User: Which surface does this nanobody cover on its target, a bacterial Nif11 domain-containing protein?

Target: MRSAEVFVFKSILHLMKEDLKEEMLKKAKDGKLSCAEARQLAESLGLPYKEVGAAADELGIKIKDCQLGCF

Starting nanobody: QWQLVESGGGLVQAGGSLRLSCTASGRDAYIGTVGWYRQTAGNEREWVAFISRLGSILYADSVKGRFTISRDNAKNTVYLQMNSLKPEDTAVYYCARITQTDYDDGVELYWGQGTPVTVSS

Structure prediction before any mutation:
């Protein structure tokens, strides 16, 4: 990957992560977001689930209902 | 299953305009975060423009002021309006959906089939 392409991709990824934070703030209720909603946001934005965890920590949003058997 | 389909390419004289479309089609398709790329014979694909799902935009320097990227999420479509076209813009244009890879924090691109654009002098 050329150096110019690496810089462009880093900028693109940054903008995608800003989208994630914007959507998490819109969907959170009382500072909480369900695990299912968080996973759907990551998938729809093309980001891995670890990015949702990082954004949640930054924003102070708690991810709930991540336990097995939540159905 | 879904796919990206580019359309709107063709032959145009220098100074002219074309509007390219990139549509996600298939059951439950969504277009997501998209980049436009172009490729001339014997060369690697060159990035042209990017639009995030929420509408943040980047352009390559070579097209700034001449090309405009936009999206219509209700139609699962991203557009590239190409104005003031030059012979140097002659290429096959591809759209790609962009995702971040988990392991190495890189990108993975899902390509359409391409739409050829020829700009004659």
């Amino acid at each position: 990957m050329r150096s110019a392409e690496v810089f462009v991709f880093k900028s693109i990824l940054h903008l995608m992560k800003e989208d994630l934070k914007e959507e998490m703030l819109k969907k959170a209720k009382d500072g909480k977001l369900s695990c299912a909603e968080a996973r759907q946001l990551a998938e729809s934005l093309g980001l891995p689930y670890k990015e949702v965890g990082a954004a949640a920590d930054e924003l102070g949003i708690k991810i709930k209902d991540c336990q097995l058997g939540c159905f | 299953q879904w796919q990206l389909v580019e359309s709107g390419g063709g032959l145009v004289q220098a100074g002219g305009s074309l509007r390219l479309s990139c549509t996600a089609s298939g059951r439950d398709a969504y277009i997501g975060t998209v980049g436009w790329y172009r490729q001339t014979a014997g060369n690697e694909r060159e990035w042209v423009a990017f639009i995030s799902r929420l509408g943040s935009i980047l352009y390559a320097d070579s097209v700034k002021g001449r090309f405009t990227i936009s999206r219509d999420n209700a139609k699962n479509t991203v557009y590239l309006q190409m104005n003031s076209l030059k012979p140097e813009d002659t290429a096959v244009y591809y759209c790609a959906r962009i995702t971040q890879t988990d392991y190495d924090d890189g990108v993975e691109l899902y390509w359409g089939q391409g739409t050829p654009v020829t700009v004659s002098s």

Advisor: It covers a mostly helical face. The target's Phe9, Ile12, Leu13, Leu15 and Met16 form a hydrophobic patch, flanked by acidic Asp19, Glu22 and Glu23 and by a loop from Gly46 to Pro48 that leads toward Lys50. Numbering is sequential along each chain, not by an antibody scheme. All structures and outcomes here are computed predictions of the interface, not measurements.

User: With the starting nanobody as the current lead, what does alanine in place of Asp102 do?

Advisor: The design ranks about the same, so the lead stays. This CDR3 position loses its salt bridge to target Lys50 but keeps a backbone hydrogen bond to it and still rests against Pro48. The charge seems dispensable.

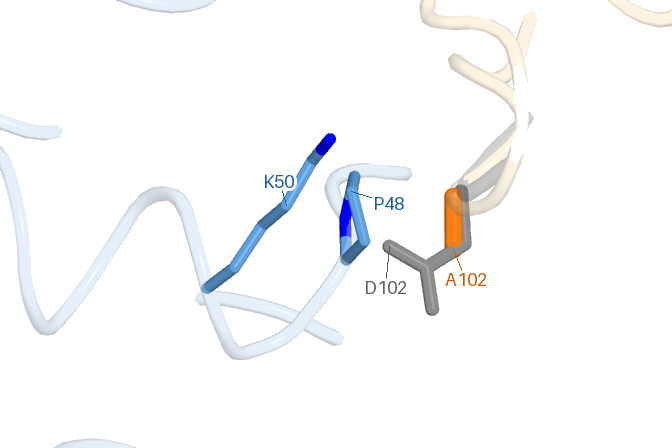
Alanine (orange) in place of binder Asp102 (gray), with target Pro48 and Lys50 (blue). In every panel, a dashed line is a polar contact in that particular model; some don't hold up in repeat predictions, and the text doesn't count them.

User: What about methionine in place of Phe50, histidine in place of Leu54, valine in place of Leu58 and isoleucine in place of Gln100?

Advisor: It ranks far worse. In the lead, these residues touch the target's hydrophobic patch, acidic edge and loop. The variant has no reliably predicted placement, so its contacts cannot explain the drop.

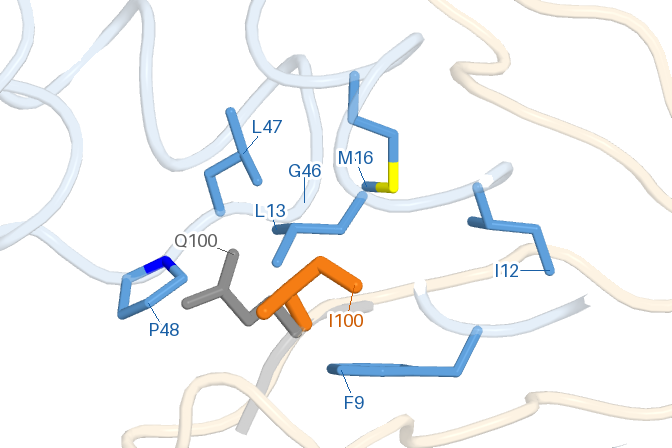
Isoleucine in place of binder Gln100, with target Leu13, Gly46, Leu47 and Pro48.

User: And tryptophan in place of Thr33, leucine in place of Phe50, tyrosine in place of Gln100 and alanine in place of Gly106?

Advisor: This is predicted to bind far worse, with no dependable docking arrangement. Three positions grow, which might crowd target Met16 and Leu13, but no single mutation can be blamed.

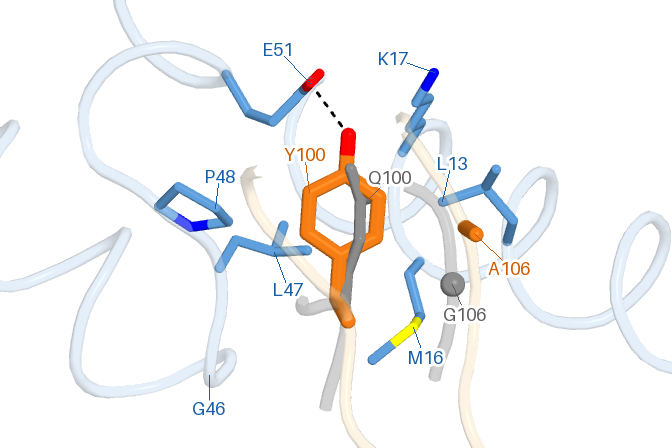
Tyrosine and alanine in place of binder Gln100 and Gly106, with target Leu13, Leu47 and Glu51.

User: What happens with tyrosine in place of Asp102?

Advisor: It is inferior by the score. Like alanine, tyrosine keeps the contact with target Pro48 and the backbone bond to Lys50 while losing the salt bridge. Since alanine is tolerated, the bulky ring is the likelier cost.

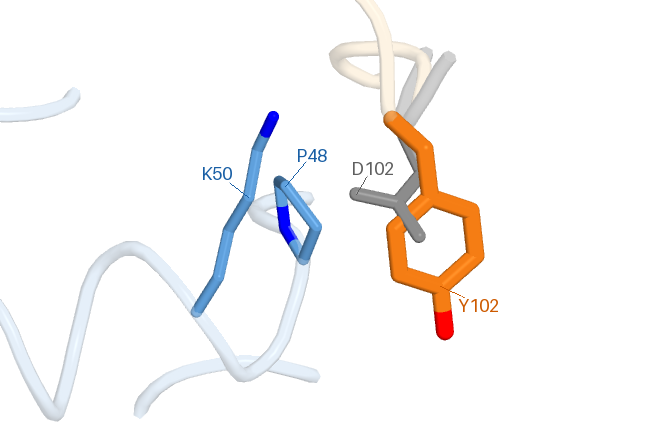
Tyrosine in place of binder Asp102, with target Pro48 and Lys50.

User: And phenylalanine in place of Gln100?

Advisor: That is predicted to destabilize the complex. The ring reaches target Phe9, Ile12 and Met16, and the backbone bond to Gly46 survives, but the Glu51 hydrogen bond and Pro48 contact go. Binder Leu54 also loses its backbone bond to target Asp19. Extra hydrophobic contact apparently does not repay these losses.

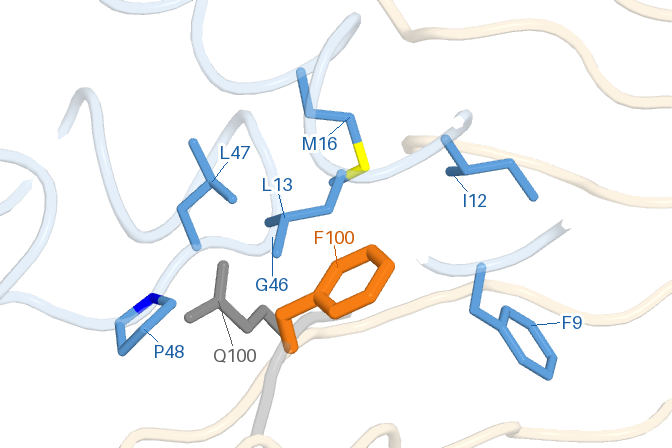
Phenylalanine in place of binder Gln100, with target Phe9, Ile12, Met16 and Gly46.

User: How does tyrosine in place of Asp105 fare?

Advisor: It ranks worse. Aspartate pairs with target Lys50, though it also lies near the like-charged Glu51. Tyrosine gives up that pairing and only grazes target Leu13, so its large ring seems to offer little.

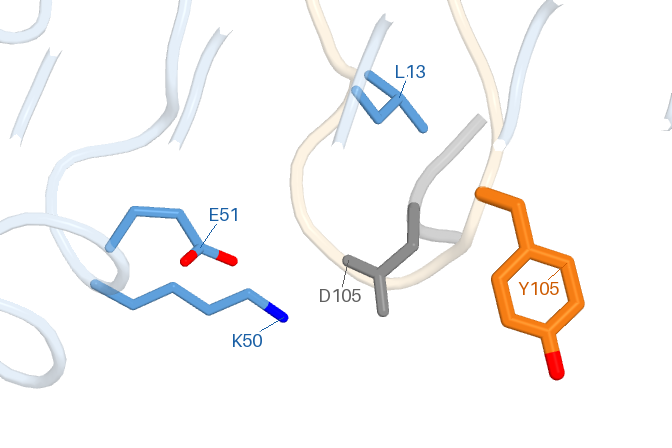
Tyrosine in place of binder Asp105, with target Leu13, Lys50 and Glu51.

User: What about tyrosine in place of Phe50, glycine in place of Ser52, leucine in place of Ile98 and histidine in place of Gly106?

Advisor: The design is far inferior by the score, and its position on the target is uncertain. In the lead, binder Phe50 and Ile98 meet target Ile12, while binder Ser52 hydrogen-bonds to target Asp19. Disturbing either site could matter.

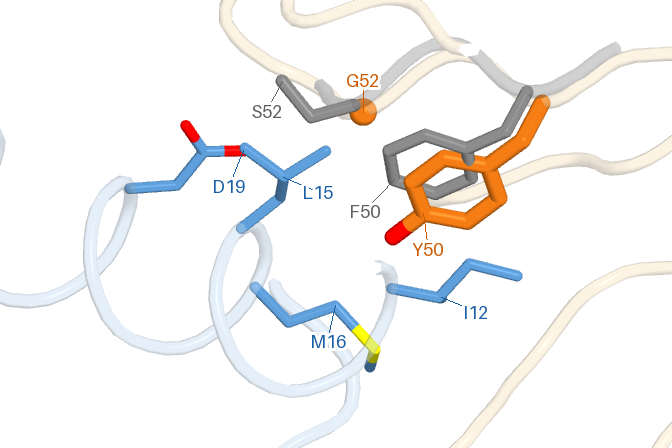
Tyrosine and glycine in place of binder Phe50 and Ser52, with target Ile12, Leu15 and Asp19.

User: And tyrosine in place of Thr33, leucine in place of Phe50, threonine in place of Arg53 and glutamine in place of Asp102?

Advisor: Together they rank far worse. Tyrosine extends beyond target Met16 to Leu15 and Leu45 and hydrogen-bonds to Asp19, while threonine keeps the Leu45 contact. However, leucine no longer reaches target Leu15, both salt bridges to Lys50 vanish, and binder Leu54 loses its bond to target Asp19. The binder may be shifting to accommodate the set.

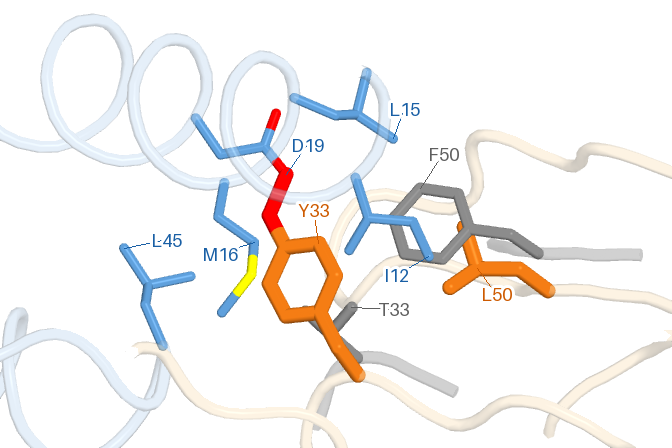
Tyrosine and leucine in place of binder Thr33 and Phe50, with target Ile12, Leu15, Met16 and Asp19.

User: What of aspartate in place of both Ser56 and Leu58, lysine in place of Asp102 and isoleucine in place of Val107?

Advisor: This design is predicted to bind worse. Binder Asp56 puts negative charge beside target Asp19, position 58 lets go of target Ser11 and Leu15, and lysine cannot pair with target Lys50. Isoleucine preserves contact with target Phe9 and Leu13. Repulsion and lost packing are plausible causes.

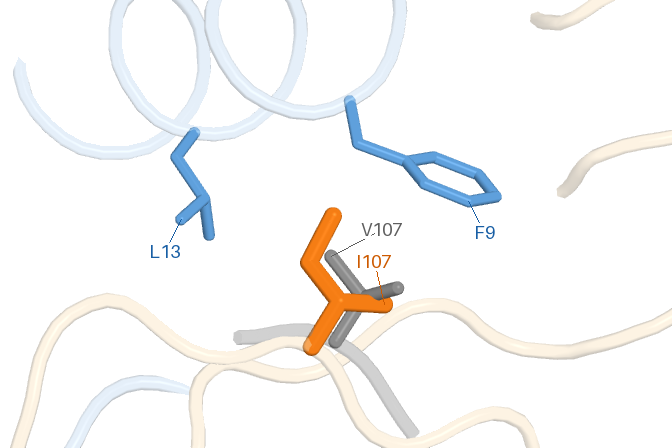
Isoleucine in place of binder Val107, with target Phe9 and Leu13.

User: And tyrosine in place of Ser52?

Advisor: It is predicted to destabilize the complex greatly. The ring lies against target Leu15 and Asp19, but Asp19 loses its hydrogen bonds to binder positions 52 and 54. New contacts, including a salt bridge from binder Arg53 to target Glu23, do not compensate. The site probably needs a small side chain.

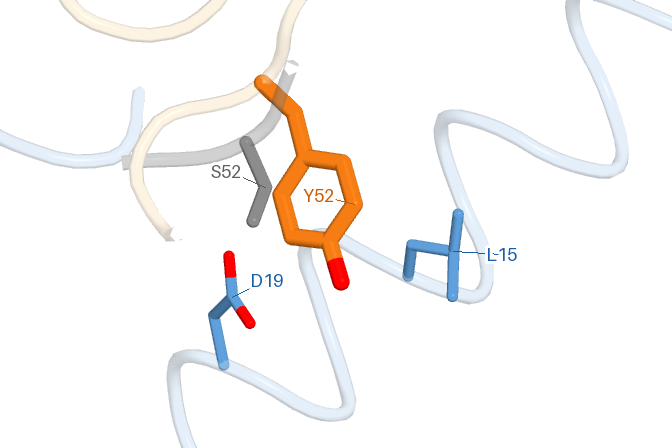
Tyrosine in place of binder Ser52, with target Leu15 and Asp19.

User: How about tryptophan in place of Phe50, valine in place of Leu54, histidine in place of Leu58 and serine in place of Asp102?

Advisor: That ranks far worse, with no trustworthy model of the complex. The lead's packing around target Ile12 and Leu15 may be disrupted, but the cause is unresolved.

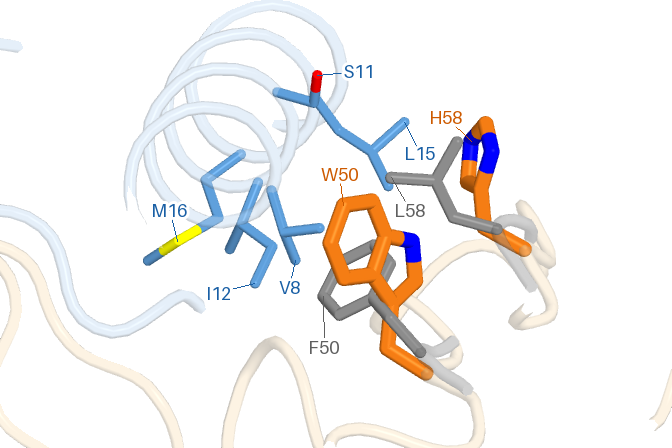
Tryptophan and histidine in place of binder Phe50 and Leu58, with target Ser11, Ile12 and Leu15.

User: What does arginine in place of Ser56 do?

Advisor: It is predicted to stabilize the complex, and this design becomes the current lead. Serine touches only target Leu15. Arginine keeps that contact, reaches Glu18 and forms salt bridges with Asp19 and Glu22. A long, positive side chain appears well matched to this acidic edge.

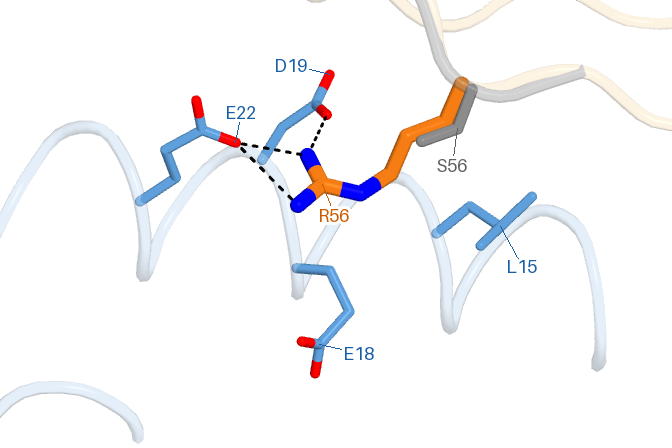
Arginine in place of binder Ser56, with target Leu15, Glu18, Asp19 and Glu22.

User: On that lead, what about valine in place of Arg53?

Advisor: It ranks better and is carried forward with Arg56. Both old and new residues touch target Leu45 and bond to Asp19 through the backbone, so the contacts do not explain the gain. A compact hydrophobic group may simply suit that leucine better.

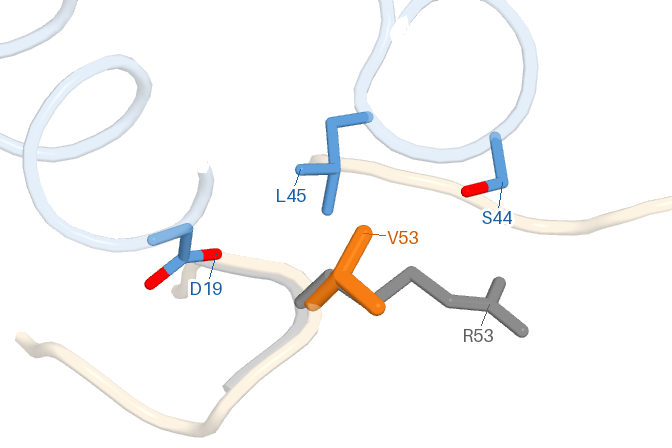
Valine in place of binder Arg53, with target Asp19, Ser44 and Leu45.

User: And serine in place of Val53?

Advisor: Serine is inferior by the score, so valine stays. The backbone bond to target Asp19 remains, but the Leu45 contact disappears and hydrogen bonds around target Ser44 rearrange. This suggests that covering Leu45 matters.

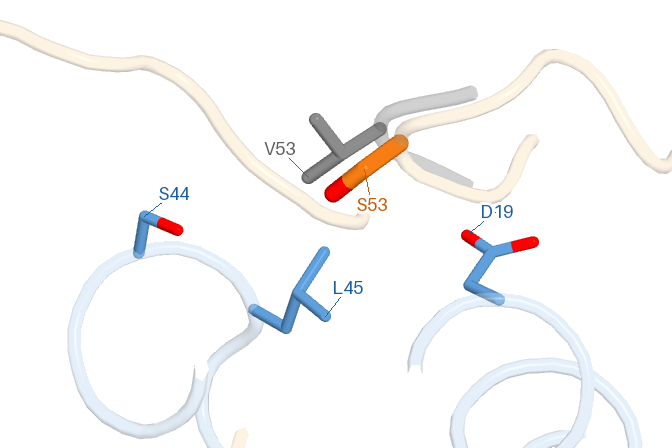
Serine in place of binder Val53, with target Asp19, Ser44 and Leu45.

User: What about glycine in place of Asp105?

Advisor: The ranking is essentially unchanged, and the lead keeps aspartate. Glycine merely brushes target Leu13, losing both the attraction to Lys50 and the repulsion from Glu51, which may cancel. Tyrosine's penalty here therefore probably involves its bulk.

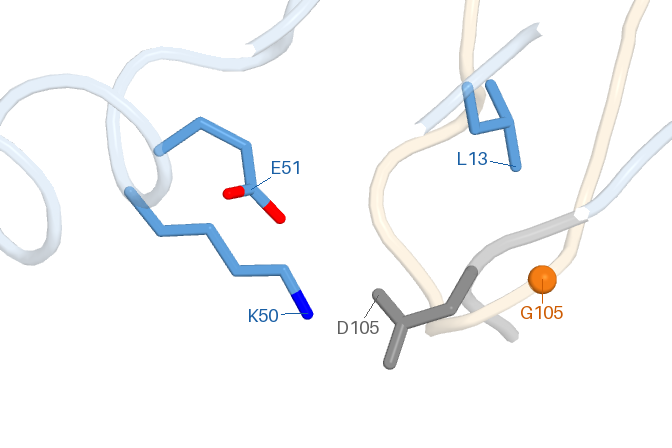
Glycine in place of binder Asp105, with target Leu13, Lys50 and Glu51.

User: And threonine in place of Ser52?

Advisor: It ranks about level with the current lead, so serine stays. Threonine preserves the hydrogen bond to target Asp19 and adds contact with Leu15 and Met16, without evident benefit. A small side chain bearing a hydroxyl seems sufficient.

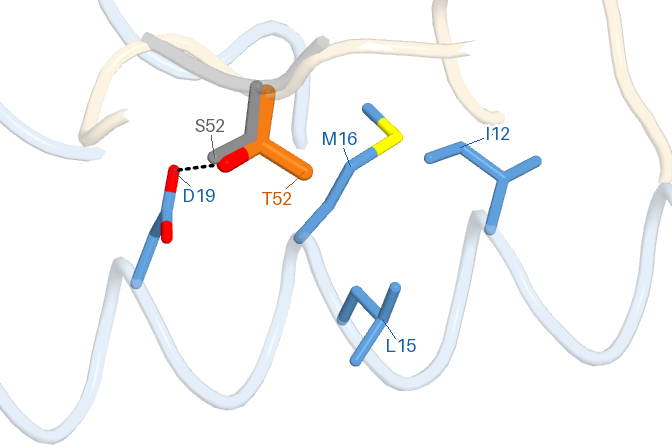
Threonine in place of binder Ser52, with target Leu15, Met16 and Asp19.

User: What about serine in place of Tyr30, asparagine in place of Thr33, proline in place of Asp102 and isoleucine in place of Leu109?

Advisor: This design is predicted to bind better and becomes the current lead. Asparagine stays against target Met16 and adds a hydrogen bond to the Leu45 backbone. Serine gives up the contacts with target Ser44, proline loses the bonds to Lys50 and only skims Pro48, and isoleucine still meets Phe9. The new bond or a stiffer CDR3 might help, but neither is tested alone.

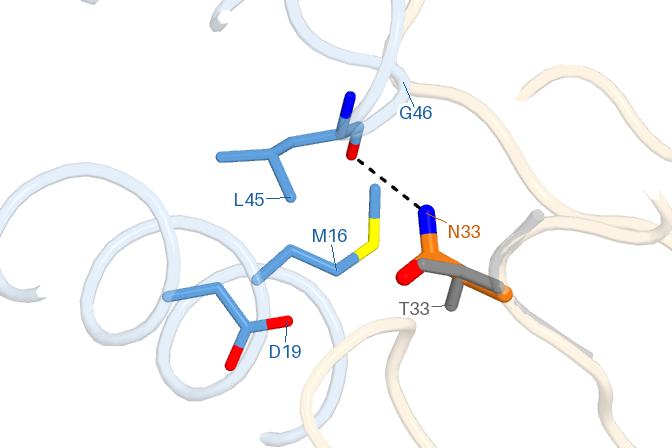
Asparagine in place of binder Thr33, with target Met16, Asp19, Leu45 and Gly46.

User: Which design is best overall?

Advisor: That one, which ranks far better than the start. It carries Ser30, Asn33, Val53, Arg56, Pro102 and Ile109.

Final nanobody: QWQLVESGGGLVQAGGSLRLSCTASGRDASIGNVGWYRQTAGNEREWVAFISVLGRILYADSVKGRFTISRDNAKNTVYLQMNSLKPEDTAVYYCARITQTPYDDGVEIYWGQGTPVTVSS

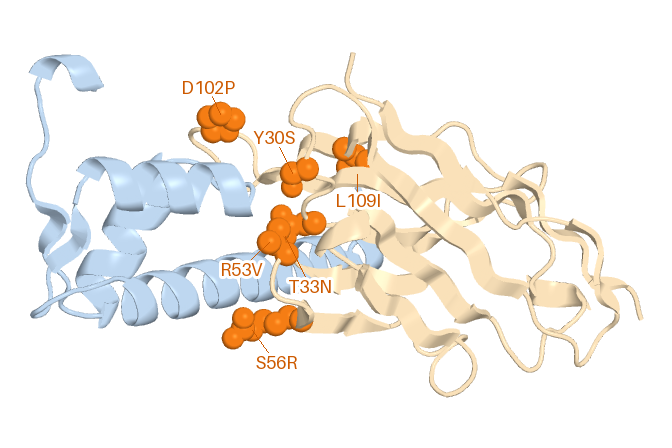
The final complex, with the target pale blue, the binder pale orange and side chains that differ from the start as orange spheres.

User: What does this target want from a binder?

Advisor: The predictions favor hydrophobic cover for the target's central patch, supplied by binder Trp47, Phe50, Ile98, Val107 and Ile109. Every design replacing Phe50 ranks far worse, though always alongside other mutations.

Around target Asp19, they favor a CDR2 with serine or threonine at 52, compact valine at 53, an intact backbone hydrogen bond from 54 and positive arginine at 56. Near the target's loop, they favor glutamine over phenylalanine at binder position 100, where it bonds to target Gly46 and Glu51. Binder Asn33 has support only as part of a group.

Either salt bridge to target Lys50 appears individually expendable. The predictions argue against aromatic rings at binder positions 52, 100, 102 and 105, against leaving target Leu45 uncovered and, less certainly, against negative charge facing the acidic edge.